Target, the bacterial ribonuclease VapC: MLVLADTTVLIDYLRNAPSAERLERLLVRGDVVCTTAINIEEIVRGLRSAERGVATRLVAGLVIVPLGAREGWQAGAWRSHFGARGTTLSQAHCLIAAAALSADALLATGNPKDFPMTEIVVEHWPVGR

Starting binder, a nanobody numbered sequentially along its chain: DVQLVESGGGLVHPGGSLRLSCAASGRTSDLFVMGWFRQAPGKDREFVAAILWFSGSTYYADSVQGRFTISRDNDKNSVYLQMNSLKPEDTAVYYCAASEVLRNVLLPENYDYWGRGTQVTVSS

The site on the target was mostly helical, comprising Y13, L14, E24, R25, L27, V28, R29, V54, R57, L58, A60 and G61, with A17, P18 and G30 in loops. All structures and binding effects described here were computed, not measured. Each design was made from the parent sequence, the best found up to that point.

## Design 1

D30→P/L102→F replaced a CDR1 aspartate that grazed target R57 and a CDR3 leucine that packed against target L27. The variant lost to the parent sequence on predicted affinity. Binder F102 reached target Y13, L23, L27, L58 and L62, but binder F32 lost its packing on target V54 and R57. The larger ring or the rigid proline may have unsettled CDR1.

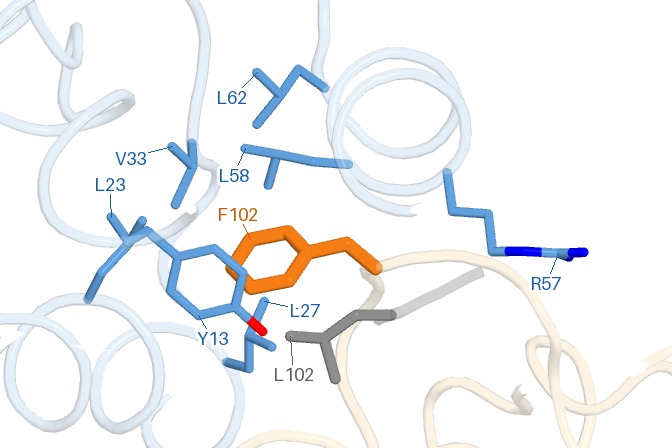
L102→F near target Y13, L27 and L58, with old side chains gray, new ones orange and target residues blue. The close-ups each come from a single predicted structure, whose polar contacts are dashed; some don't hold up in repeat predictions, and the text doesn't count them.

## Design 2

F32→Q/V101→W changed CDR1 F32, which lay against target V54 and R57, and CDR3 V101, which touched target A60. With these replacements, predicted affinity fell sharply, and no reliable pose emerged. Glutamine may have given up useful nonpolar contact, or tryptophan may have been too bulky.

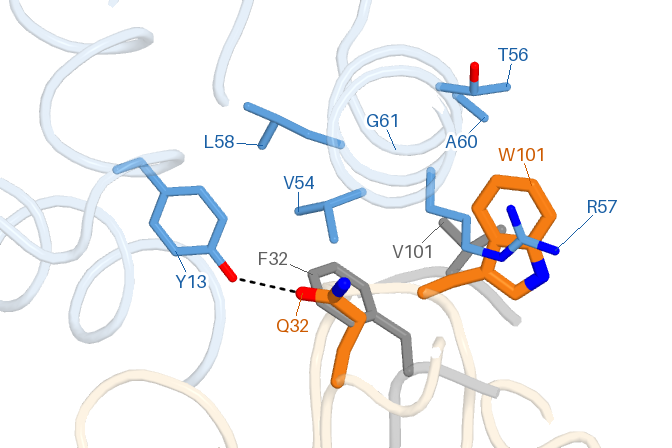
F32→Q/V101→W near target V54, R57, A60 and G61.

## Design 3

D30→S/L102→G returned to the binder residues beside target R57 and L27, respectively. The prediction was far worse, and the binder could not be placed with confidence. Glycine at 102 probably removed hydrophobic packing and loosened the loop, although its effect was not separated from the serine's.

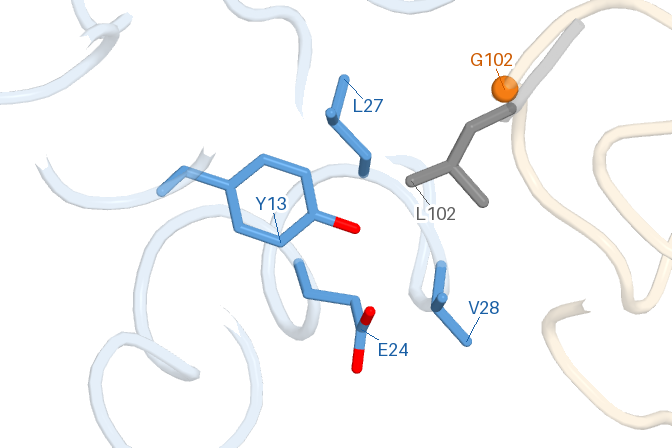
L102→G laid onto the parent's pose, near target L27 and V28.

## Design 4

F54→Y/L102→Y altered CDR2 F54, which rested on target Y13, L14, A17 and V54, and the leucine against target L27. Predicted binding was much weaker than for the parent sequence, with no dependable pose. Either tyrosine may have pushed a hydroxyl into nonpolar surroundings.

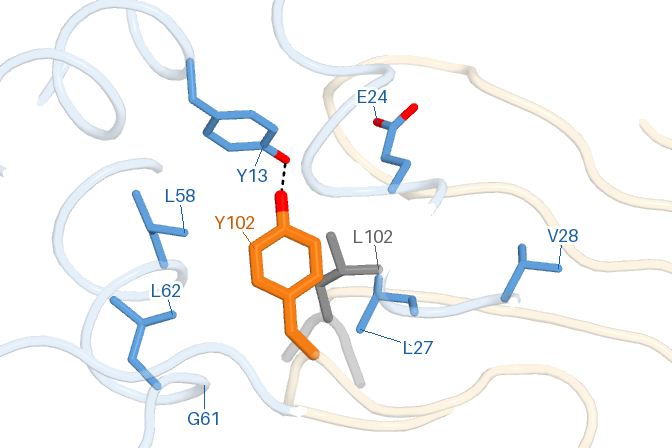
L102→Y near target Y13, L27, L58 and L62.

## Design 5

L52→R/S57→R changed two CDR2 residues facing target E24: the leucine packed against it and the serine hydrogen-bonded to it. The pair was strongly unfavorable for predicted binding and left the pose uncertain. Despite their complementary charge, the long arginines may not have fitted where shorter side chains met the glutamate.

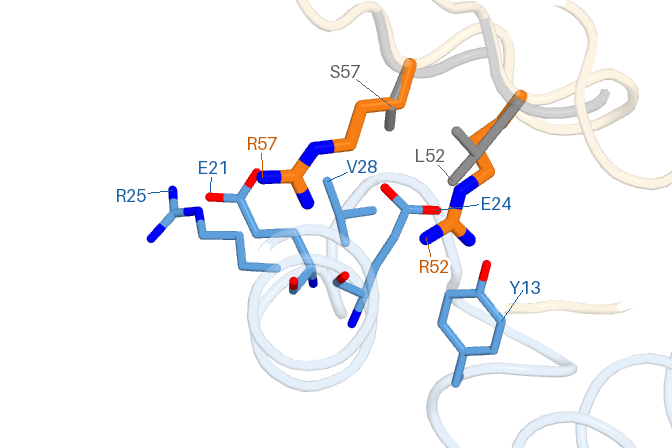
L52→R/S57→R laid onto the parent's pose, near target E21, E24 and R25.

## Design 6

L52→I/L102→I exchanged the leucines packed against target E24 and L27 for their isomer. The variant won on predicted affinity by a wide margin and became the parent sequence. Binder I52 still met target E24, while I102 covered target V28 as well as L27. Branching nearer the backbone may have improved the fit without sacrificing hydrophobicity, though neither replacement was tested alone.

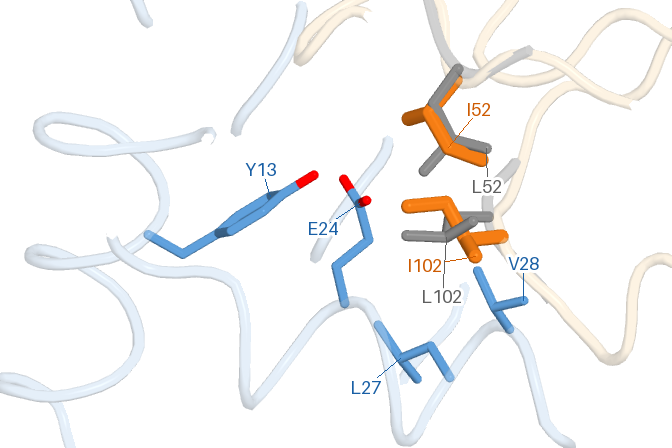
L52→I/L102→I near target E24, L27 and V28.

## Design 7

F32→Y/V105→R replaced the ring against target V54 and R57 and a CDR3 valine that packed on target V28 and shared a backbone hydrogen bond with it. Predicted affinity dropped steeply, and no trustworthy pose was found. Both replacements brought polar groups to largely nonpolar contacts, and either could have been responsible.

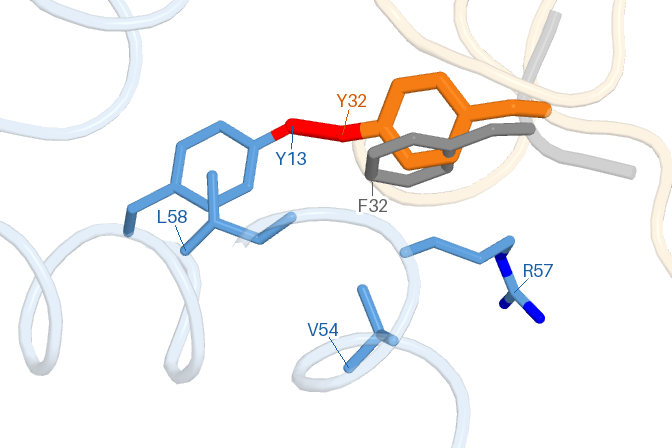
F32→Y near target V54, R57 and L58.

## Design 8

I102→T changed only the isoleucine lying on target L27 and V28. The computed result was far worse, without a well-defined pose. Threonine kept the branching but was smaller and polar, which suggested that this position needed hydrophobic bulk.

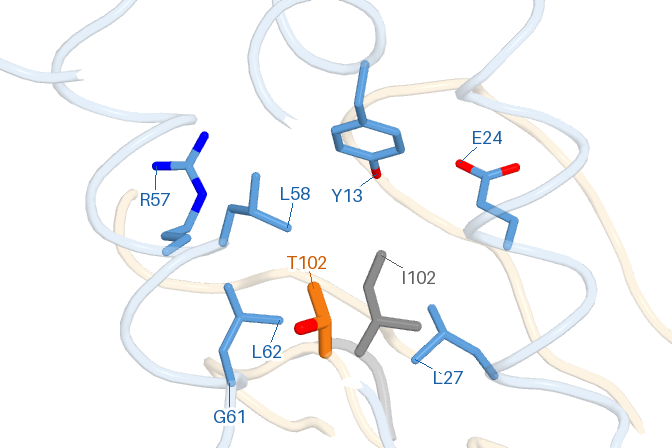
I102→T near target Y13, L27 and L58.

## Design 9

L31→F enlarged a CDR1 residue with no persistent target contact. Predicted binding was about the same as for the parent sequence, which was retained. The new ring only brushed target R57, probably too lightly to matter.

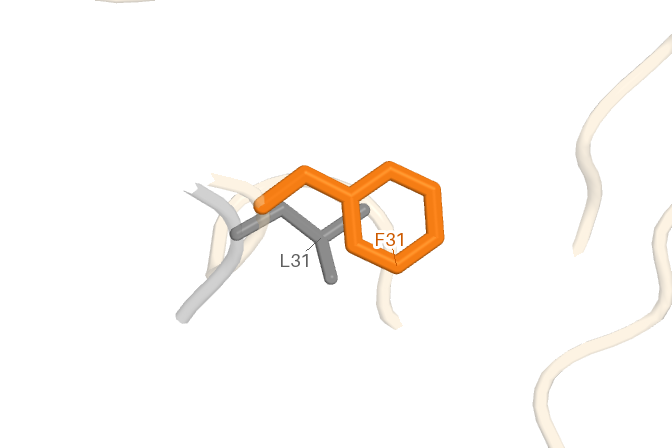
L31→F, with no target residue near enough to be drawn.

## Design 10

S57→G removed a CDR2 hydroxyl that hydrogen-bonded to target E24. It was roughly neutral for predicted binding and was not carried forward. Glycine made only marginal contact with target E24, and binder S55 lost its packing on target P18. The serine's bond appeared dispensable, perhaps because binder S55 and Y59 also engaged the glutamate.

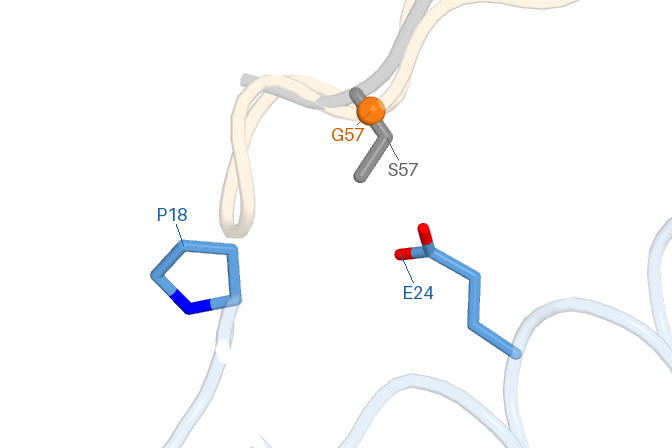
S57→G near target P18 and E24.

## Design 11

S29→A/Y59→K changed a CDR1 serine with no steady target contact and a CDR2 tyrosine that hydrogen-bonded to target E24 and packed on V28. The variant fell behind the parent sequence on predicted affinity. Binder K59 still touched target V28 but did not bond to E24. The pose shifted: binder I52 and I102 gained contacts, while F32 left target V54 and R57 and F54 left target L14. The tyrosine may have helped hold the binder's orientation.

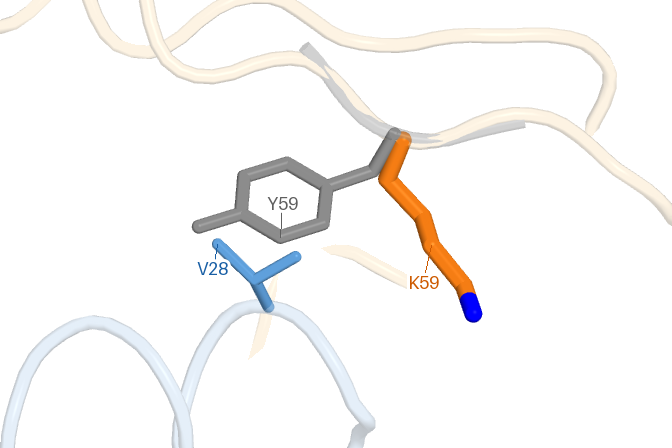
Y59→K near target V28, with the old binder laid onto the new pose.

## Design 12

V105→I lengthened the CDR3 residue that met target V28 through both side chain and backbone. Predicted affinity rose, and this design became the parent sequence. Both interactions persisted, so no new contact explained the gain; the extra carbon may have packed more closely against the target valine.

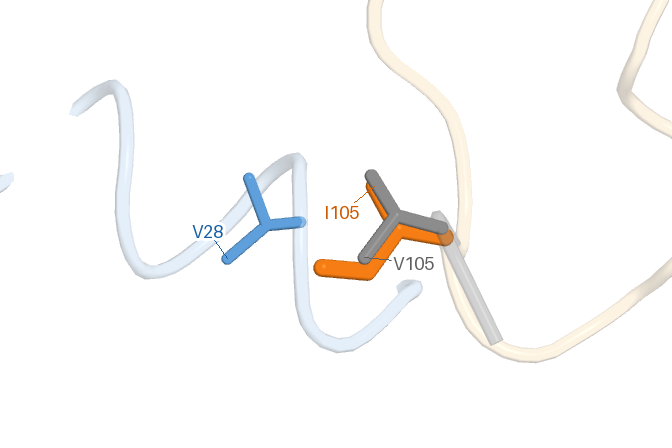
V105→I beside target V28.

## Design 13

S29→G/S55→D replaced binder S29, whose backbone now hydrogen-bonded to target R57, and S55, which touched target P18 and hydrogen-bonded to E24. The prediction was much worse and gave no credible pose. The aspartate was probably repelled by target E24, although glycine may also have made CDR1 too flexible.

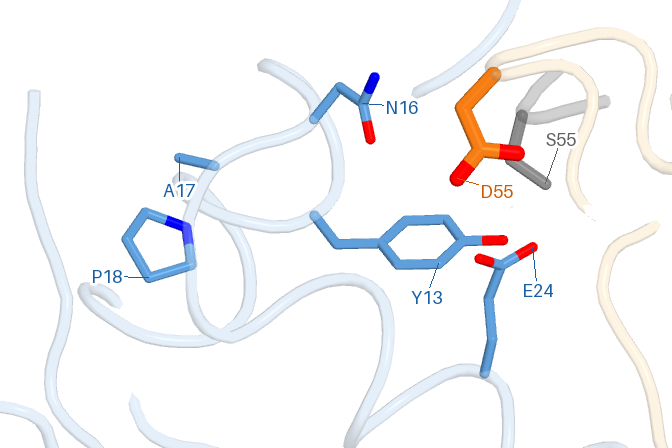
S55→D near target A17, P18 and E24.

## Design 14

L106→Y/P108→A changed two CDR3 residues without lasting target contacts. Predicted binding was stronger than for the parent sequence, and both replacements were kept. Binder Y106 now packed on target V28, while A108 stayed clear of the target. The ring plausibly extended the nonpolar interface, but removing the proline could also have helped the loop settle.

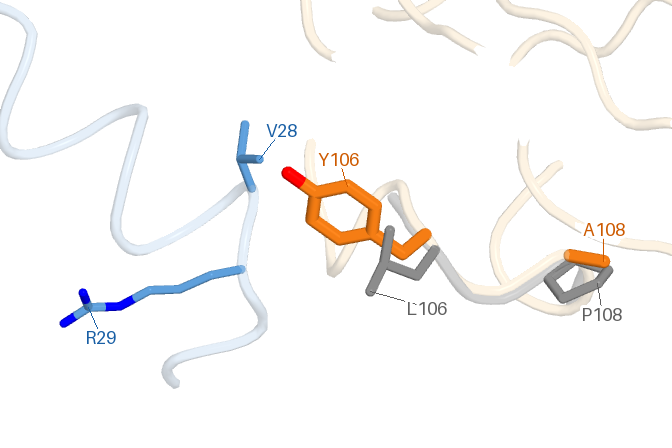
L106→Y/P108→A near target V28 and R29.

## Design 15

L31→D/N104→E placed acids at binder L31, which skimmed target R57, and N104, which packed on target R29 and G30 and shared a backbone hydrogen bond with L27. The pair was highly unfavorable for predicted binding. Binder E104 kept those contacts, D31 packed on target V54 and R57, and binder E100 gained a salt bridge to R57, while binder S29 lost its bond to that arginine. These changes did not readily explain so large a loss; stripping water from the new charges may have been costly.

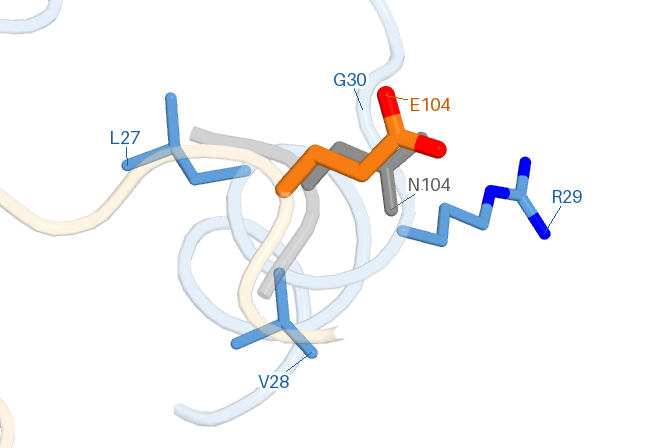
N104→E near target L27, V28, R29 and G30.

## Final sequence and target preferences

Design 14 was the best overall, carrying L52→I/L102→I/V105→I/L106→Y/P108→A. Its predicted binding was far better than that of the starting nanobody, and its interface was modelled with confidence.

Final binder: DVQLVESGGGLVHPGGSLRLSCAASGRTSDLFVMGWFRQAPGKDREFVAAIIWFSGSTYYADSVQGRFTISRDNDKNSVYLQMNSLKPEDTAVYYCAASEVIRNIYLAENYDYWGRGTQVTVSS

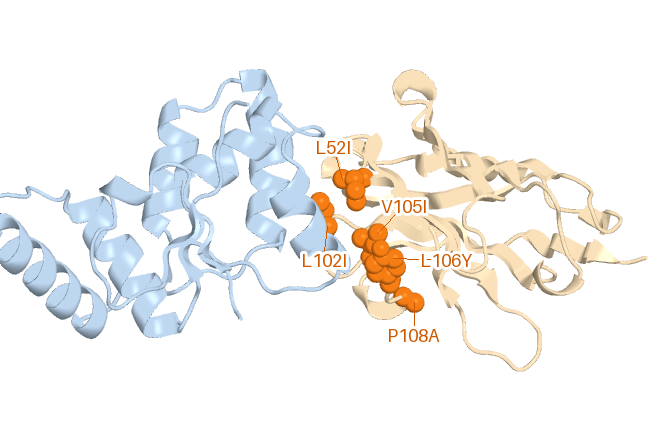
The final complex, with the target pale blue, the binder pale orange and side chains differing from the start as orange spheres.

The predictions favored hydrophobic cover of target L27 and V28 by CDR3. Isoleucine suited binder positions 102 and 105, the two supported by single replacements, and Y106 extended that cover. Backbone hydrogen bonds from binder N104 and I105 held the same target residues, while V101 rested on target A60 and G61.

Around target E24, the preferred arrangement was uncharged: binder I52 for packing, and the hydroxyls of S55, Y59 and the more dispensable S57 for hydrogen bonds. Phenylalanine remained the favored residue at binder 54, against target Y13, L14, A17 and V54, and at binder 32, against target V54, R57 and L58, although replacements there were only tested in pairs.

The predictions argued against small, polar or aromatic residues at binder 102 and against added polarity at 32 or 54. Every design that introduced a charged side chain also fared worse, even beside an opposite charge, though each carried two replacements. Modest nonpolar refinements that preserved the pose were the changes most favored.